Sequence changes in a minibinder against a phage tail assembly chaperone

The target was a tail assembly chaperone from unclassified Caudoviricetes.

Target sequence: MANAKTSPAAKPAGKTFNNPFDMFQTDKSKEQEGIVLNYSDVFWIQITRAGGSNDHYKRILTEKLKPFRRAIQTETIDEAASARLMREAVAEGIVLNWGTGRFPNGAGSIPSSPKSSFAGEPIPFSAENVAKVFEELPDLFNDVYEQANKVSLFRATETEGDAGN

Starting binder sequence: SREEKRERVRRLFRKFARNPKRFEGAMMLLFSLARIESPEKAESYLERIEAALGAEDEERERKLREVFDEILDDEDFVDMLDEALND

Predicted complex (target, then binder):
Amino acid sequence: MANAKTSPAAKPAGKTFNNPFDMFQTDKSKEQEGIVLNYSDVFWIQITRAGGSNDHYKRILTEKLKPFRRAIQTETIDEAASARLMREAVAEGIVLNWGTGRFPNGAGSIPSSPKSSFAGEPIPFSAENVAKVFEELPDLFNDVYEQANKVSLFRATETEGDAGN
Amino acid sequence: SREEKRERVRRLFRKFARNPKRFEGAMMLLFSLARIESPEKAESYLERIEAALGAEDEERERKLREVFDEILDDEDFVDMLDEALND
């Protein structure tokens, strides 16, 4: 599902760089305060970068990898457990908030479907609820994960990241 | 040892090449650290793996093994991947 509108097929395109600092320098406030992914004005998700100065995500990922290391070494890996650990790591270490409508409106909850496990009720923001939404909506998870790994979205010369669109 | 690190990574790569869906999450988790530590190199390898997954049947497994053989020769990158496999 990954968004087609937020990046060209080939990376990186459309930006000119005059020196190495223009190419690799990031905006510390974007890395710490994050960027907002807007999903067609239906809801938004605020995320941090999956690297750089985000020591929180690296720490969480490392902690979740400890029990996983033995499963790999003994070839007893459980794919469902691995996928769950990734959803949890992203939910806990990458996602800062979400909201309904267009940012900054409706902060703290997103709408749900009557057919979802949330039974049509607004879903308050929490890492647990984010991970559960990612489980039910794997294409959304993949989009958020890929956006958080896009260094260009967090550079000082970028204006915004626009999800899925 | 370095050879033990390489062999641990190779075993996961072989399993993924034979059954990508079964080990997709394991590969994502493993490469997530590499994407933090060496994003450009990790992205380059991931693009080649994804391209190989687009091939069919025997060609898919062959292309995956070719990419994995190149990764296994990249000592610094193998060290990063093995960090998730060894404490």

All structures and binding outcomes described here were computed predictions, and none was measured.

Round 1. In the starting binder, the first reference, Phe23 was changed to Tyr and Ala84 to Ile. Phe23, in helix 2, lay against target Ile77, and Ala84, in helix 5, made a backbone hydrogen bond to target Arg69. The pair was predicted to stabilize the complex and was carried into the reference. Both new residues kept the old contacts, which left the gain unexplained, and neither change could be credited alone.

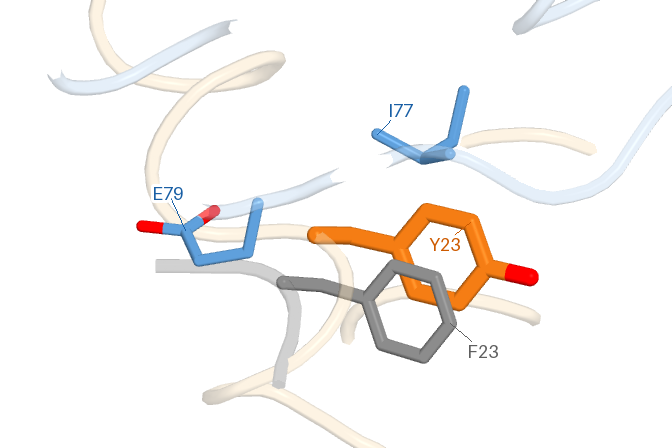
Phe23 to Tyr near target Ile77 and Glu79, with the old side chain in gray, the new one in orange and target residues in blue. Dashes in these pictures mark polar contacts in a single prediction; the text counts only contacts that most of the models share.

Round 2. Lys21 to Asn was combined with Ser32 to Phe in binder helix 2. Lys21 grazed target Glu79, while Ser32 rested on target Leu61 and hydrogen-bonded to target Tyr145. A large destabilization was predicted, and the reference was kept. The binder could no longer be placed reliably. A phenyl ring may have been too bulky for the serine's site, although the change at 21 could have contributed.

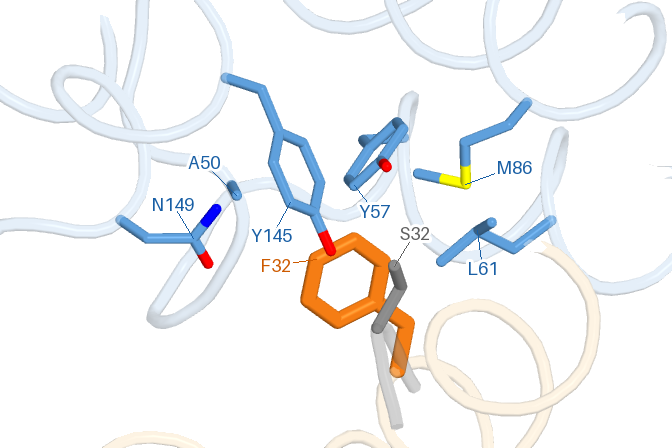
Ser32 to Phe among target Tyr57, Leu61, Met86 and Tyr145.

Round 3. Gly25 to Leu and Ser32 to Met replaced a binder glycine whose backbone bonded to target Glu79 and the serine beside target Leu61 and Tyr145. The changes were predicted to destabilize the complex and were dropped. Leu25 met target Glu79, Ser82 and Met86, and Met32 met target Leu61, Met86 and Tyr145, but binder Met28 lost target Phe141 and Tyr145. The added bulk probably displaced existing hydrophobic packing.

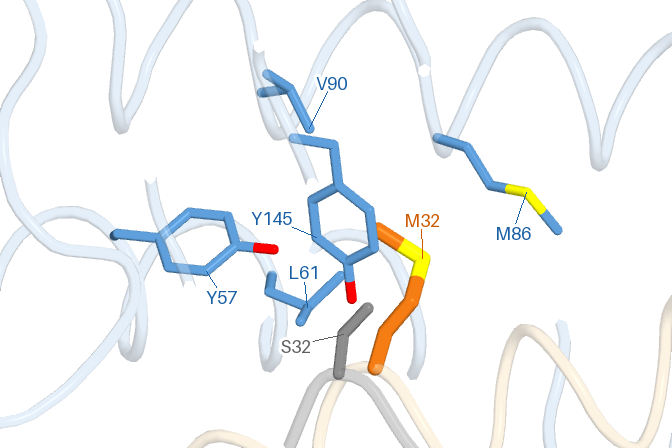
Ser32 to Met among target Tyr57, Leu61, Met86, Val90 and Tyr145.

Round 4. Glu47 to Asp and Glu50 to Lys altered binder helix 3 at positions with no lasting target contact. Predicted stability was essentially unchanged, so the reference stood. Lys50 formed a salt bridge with target Glu146, while Asp47 remained uninvolved. Charge pairs at the rim of an interface compete with water, which may explain the lack of benefit.

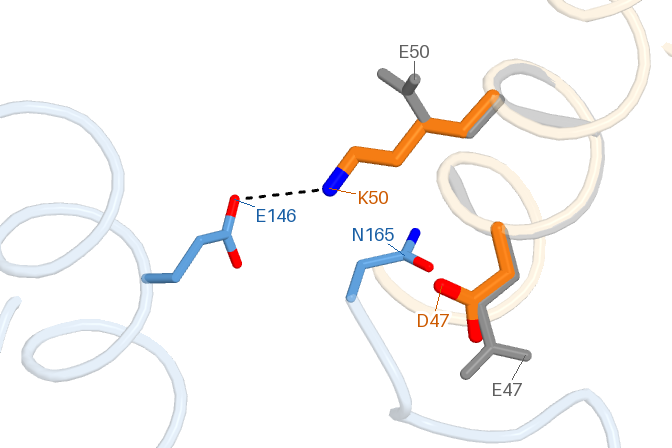
Glu50 to Lys and Glu47 to Asp with target Glu146 and Asn165, the old binder overlaid on the new pose.

Round 5. Leu29 to Phe changed a binder helix 2 residue nestled against target Leu65, Phe68, Ser82 and Met86. The complex was predicted to be about as stable as before, and leucine was retained. The ring kept those partners and also reached target Leu61, Lys64 and Leu85. This hydrophobic patch apparently accepted a larger side chain without rewarding it.

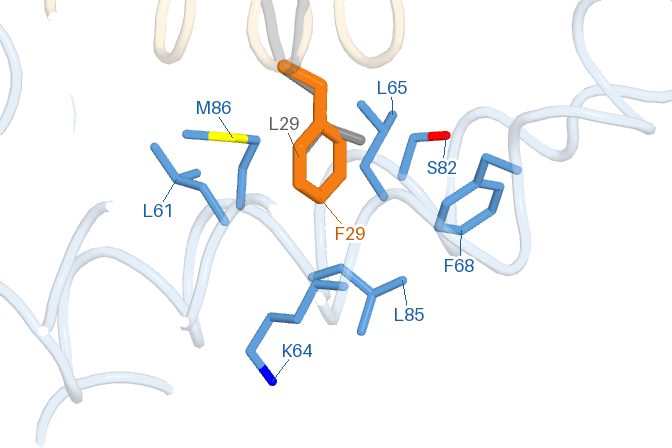
Leu29 to Phe against target Leu61, Leu65, Phe68, Leu85 and Met86.

Round 6. Binder Leu29, on that same patch, was changed to Tyr, and Glu50, which had no stable partner, to Gln. The prediction was a destabilized complex, and neither change was kept. Tyr29 touched much the same surface as phenylalanine had, apart from target Ser82, and Gln50 stayed free. Placing a hydroxyl among nonpolar residues was the likely cost, though it was not tested alone.

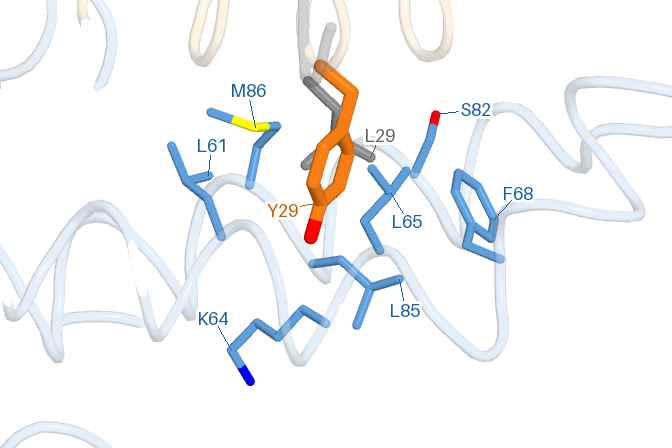
Leu29 to Tyr against target Leu61, Leu65, Phe68, Leu85 and Met86.

Round 7. Glu37 to Trp replaced the binder helix 2 residue that formed a salt bridge with target Lys58. This single change was predicted to destabilize the complex severely and was discarded. Trp37 leaned on the lysine but could not pair with its charge. Binder Met28 parted from target Met86, Phe141 and Tyr145, while new contacts appeared at target Ile72 and Glu75. The salt bridge may therefore have helped seat the whole helix.

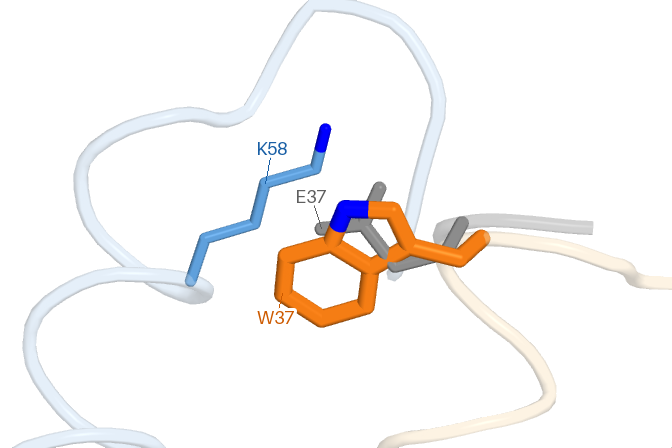
Glu37 to Trp beside target Lys58.

Round 8. Binder Glu24, early in helix 2 and close to the like charge of target Glu79, was changed to Pro. The change was predicted to stabilize the complex, giving a new reference. Pro24 rested against target Glu79, to which binder Ala26 gained a backbone hydrogen bond, and binder Leu29 reached target Leu85. Relief of charge repulsion was a plausible cause, and proline is often tolerated near the start of a helix.

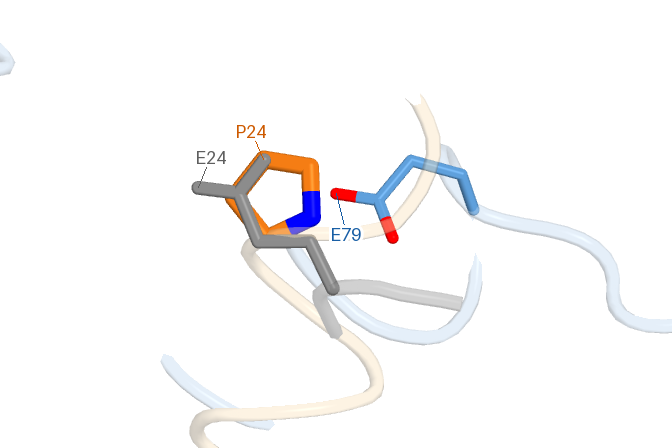
Glu24 to Pro beside target Glu79.

Round 9. Pro24 to Lys was paired with Ile84 to Pro. Binder Pro24 had touched target Glu79, and the Ile84 backbone had bonded to target Arg69. Stabilization of the complex was predicted, and both changes entered the reference. Lys24 only brushed target Glu79. Pro84 kept the backbone bond and added packing against target Leu65, while binder Glu83 gained a backbone bond to target Arg69. Better seating of helix 5 or a favorable charge at 24 could each have helped.

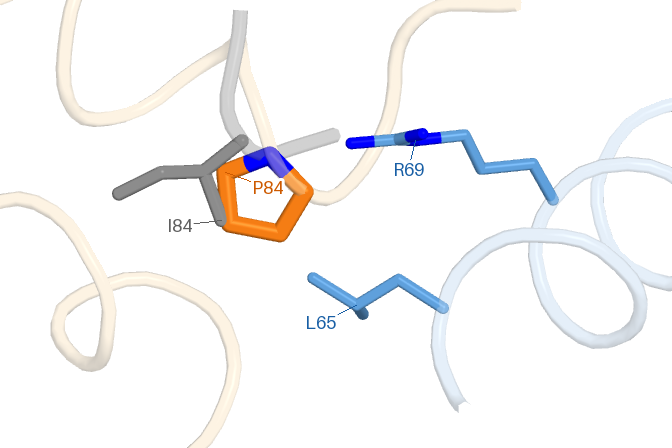
Ile84 to Pro with target Leu65 and Arg69, the old binder overlaid on the new pose.

Round 10. At the binder's C terminus, Leu85 was changed to Trp and Asp87 to Glu. Leu85 had lain against target Ile77, and Asp87 had hydrogen-bonded to target Gln73. Together the changes were predicted to destabilize the complex, and the reference remained. Neither new residue held on to the target, although binder Arg11 gained a salt bridge with target Glu75. The larger side chains may have fitted this edge of the site poorly.

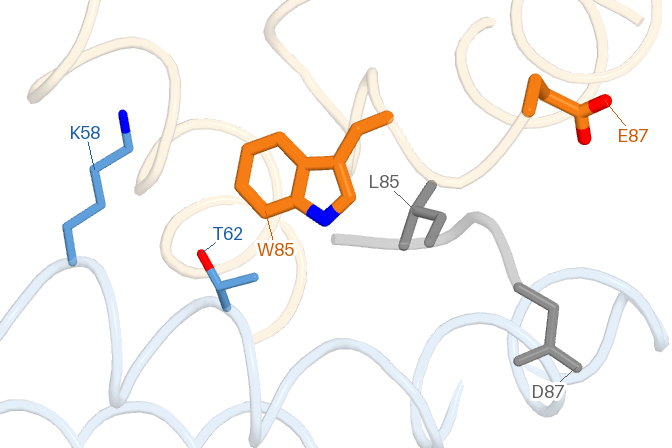
Leu85 to Trp and Asp87 to Glu with target Lys58 and Thr62, the old binder overlaid on the new pose.

Round 11. Glu43 to Asp and Glu83 to Asp shortened two binder side chains. Glu43, in helix 3, sat near the like charge of target Glu146, and the Glu83 backbone bonded to target Arg69. The pair was predicted to destabilize the complex and was set aside. The binder shifted, leaving Asp43 without a partner and Asp83 scarcely touching target Arg69, and binder Leu12 lost target Ile77. These losses may have outweighed any relief of repulsion.

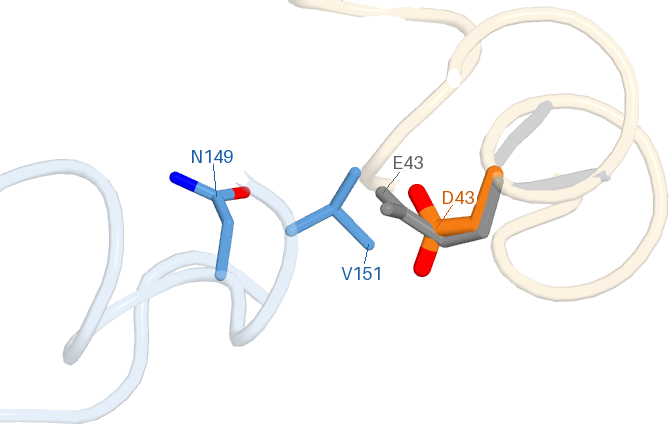
Glu43 to Asp with target Asn149 and Val151, the old binder overlaid on the new pose.

Round 12. Tyr23 to Phe was made alongside Pro39 to Ala. Binder Tyr23 skimmed target Glu79, and Pro39, in helix 3, had no persistent contact. The complex was predicted to be strongly destabilized, so both changes were rejected. Contacts at these positions stayed the same, but binder Leu12 lost target Ile77 and binder Met28 lost target Met86. An indirect effect on binder shape was possible, though local contacts offered no explanation.

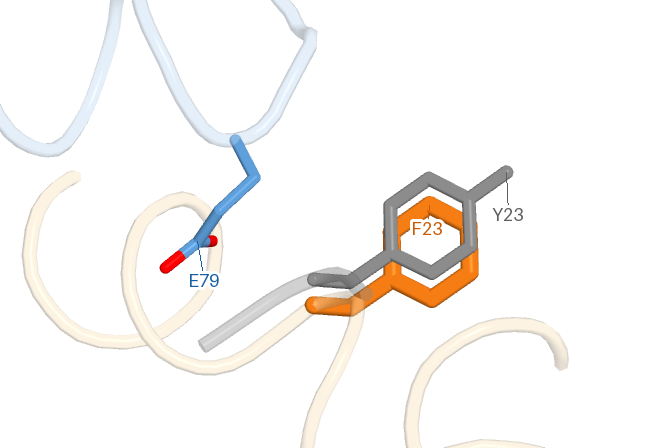
Tyr23 to Phe near target Glu79.

Round 13. Binder Lys24, in marginal contact with target Glu79, was changed to Asn. This was predicted to destabilize the complex, and lysine stayed. Asn24 made equally little contact. Binder Glu83 lost its bond to target Arg69, while helix 1 gained contacts with target Ile72, Gln73 and Glu75. Lysine may have offered a longer-range attraction to target Glu79, or simply suited the helix better.

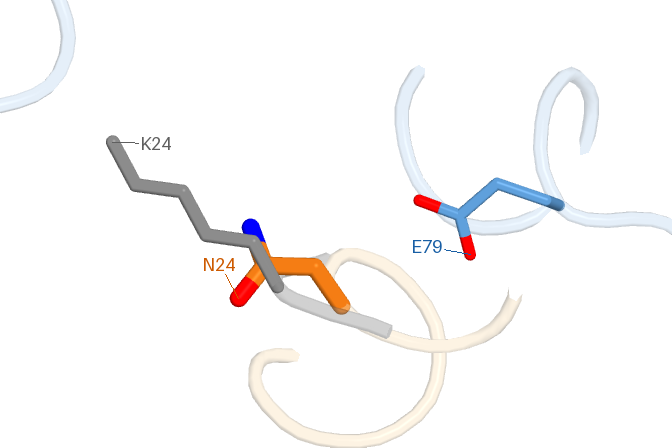
Lys24 to Asn near target Glu79.

Round 14. Ser32 to Thr added a methyl group to the binder residue now lying against target Leu61 and Met86. A large predicted destabilization followed, and serine was kept. Thr32 had the same partners, but the backbone bonds from binder Ala26 to target Glu79 and from binder Glu83 to target Arg69 disappeared. New contacts formed at target Glu75 and Val151. Taken with rounds 2 and 3, this suggested little room for anything larger than serine.

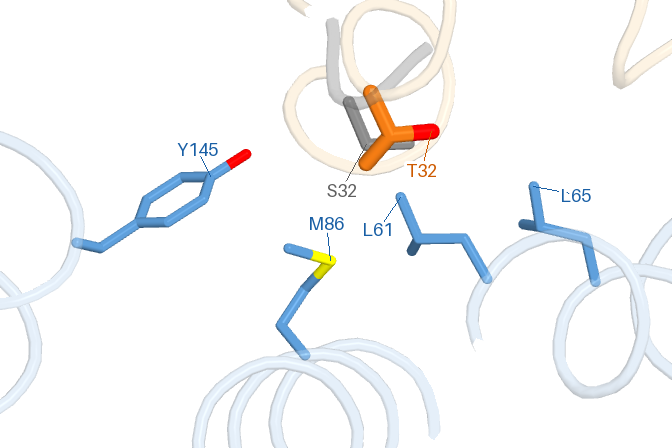
Ser32 to Thr among target Leu61, Leu65, Met86 and Tyr145.

Round 15. Leu33 to Val was combined with Asp87 to Glu. Binder Leu33, in helix 2, covered target Leu61 and Leu65, and Asp87 bonded to target Gln73. The predicted effect on stability was neutral, and the reference was unchanged. Val33 hardly reached the leucines, whereas Glu87 formed a salt bridge with target Arg69 and binder Arg35 met target Tyr145. Gains and losses may have cancelled.

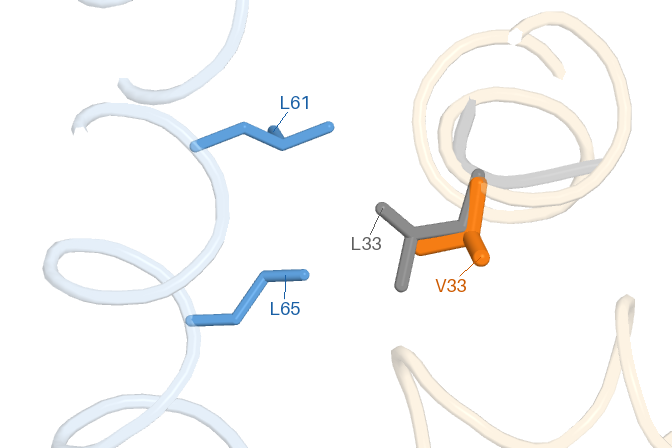
Leu33 to Val beside target Leu61 and Leu65.

Round 16. Leu33 to Ala and Glu43 to Ser trimmed the binder residues next to target Leu61 and Leu65 and to target Glu146, respectively. They were predicted to destabilize the complex and were not adopted. Ala33 only grazed target Leu61, and Ser43 had no partner. Binder Glu37 lost its salt bridge to target Lys58, and binder Pro84 left target Leu65. Reduced hydrophobic packing was a likely cause, although the change at 43 could not be excluded.

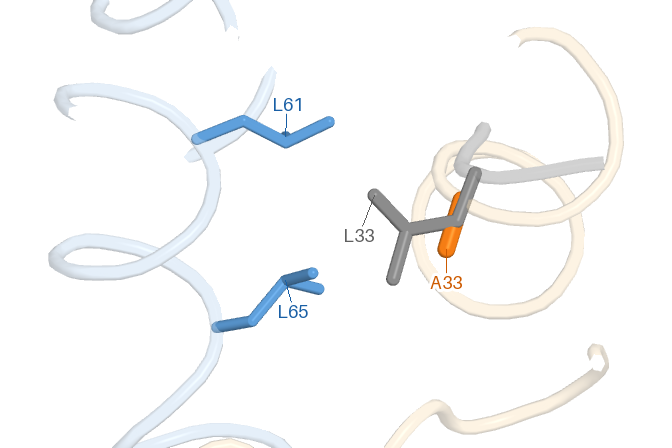
Leu33 to Ala beside target Leu61 and Leu65.

Round 17. Binder Tyr23, lightly touching target Glu79, was changed to His. No appreciable difference in stability was predicted, and tyrosine remained in the reference. His23 made the same glancing contact, suggesting that this peripheral position could accept another polar aromatic ring.

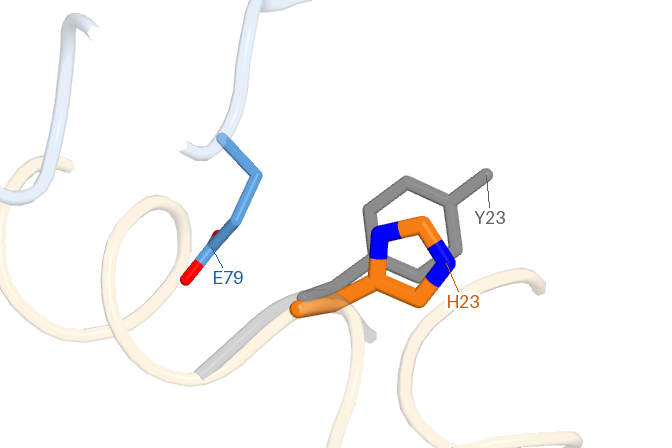
Tyr23 to His near target Glu79.

Round 18. Lys24 to Gly accompanied Leu29 to Phe. Binder Lys24 bordered target Glu79, and Leu29 sat against target Leu65, Phe68, Ser82, Leu85 and Met86. The combination was predicted to destabilize the complex greatly and was dropped. Gly24 still skirted target Glu79 and Phe29 added target Leu61 and Lys64, but the binder moved and its Glu83 lost the bond to target Arg69. Because Phe29 alone had been neutral in an earlier reference, the helix-weakening glycine, or its combination with the ring, seemed the likelier cause.

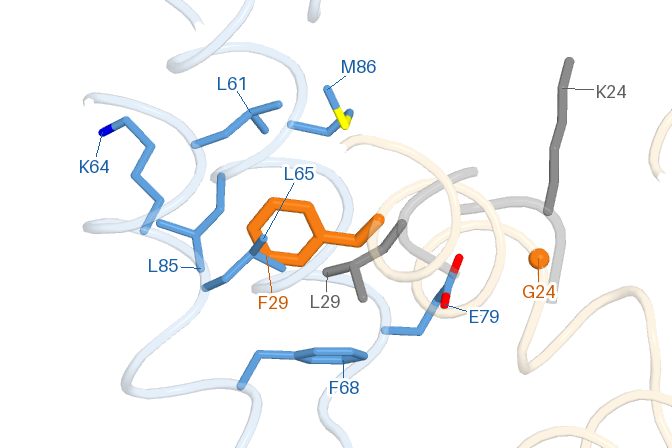
Leu29 to Phe and Lys24 to Gly with target Leu61, Leu65, Phe68, Glu79 and Met86.

The best design was the reference from round 9, which differed from the start by Phe23 to Tyr, Glu24 to Lys and Ala84 to Pro. It was predicted to form a far more stable complex than the starting binder, and its interface was modelled with confidence.

Final binder sequence: SREEKRERVRRLFRKFARNPKRYKGAMMLLFSLARIESPEKAESYLERIEAALGAEDEERERKLREVFDEILDDEDFVDMLDEPLND

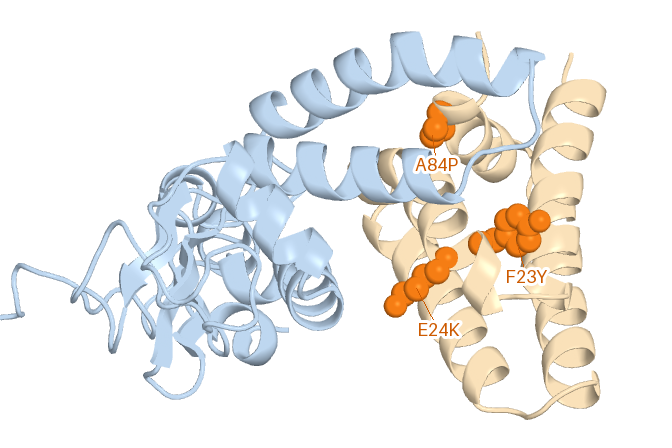
The whole final complex, with the target in pale blue, the binder in pale orange and side chains that differ from the start as orange spheres.

Overall, the predictions favored a binder whose helix 2 laid hydrophobic side chains along the target: Met28 against target Met86, Phe141 and Tyr145, Leu29 and Leu33 on the patch around target Leu61, Leu65 and Phe68, and Ile36 against target Tyr57 and Lys58. Binder position 32 fared best as a small serine. Polar contacts flanked this core, with the Gly25 and Ala26 backbones bonded to target Glu79, Arg35 paired with target Glu146, and Glu37 paired with target Lys58. Lys or Pro suited binder position 24, and Tyr or His suited 23. At the C terminus, the favored arrangement had Pro84 and its neighbors offering backbone bonds to target Arg69, with Leu85 against target Ile77.

The predictions argued against enlarging binder Ser32, exchanging Glu37 for a bulky aromatic residue, or placing Glu or Asn at 24. Gly at 24, Tyr at 29, Ala at 33 and Trp at 85 were also disfavored, as were Phe23 with Ala39 and Asp43 with Asp83, though these were seen only in paired changes. Extra contacts alone did not reliably raise predicted stability.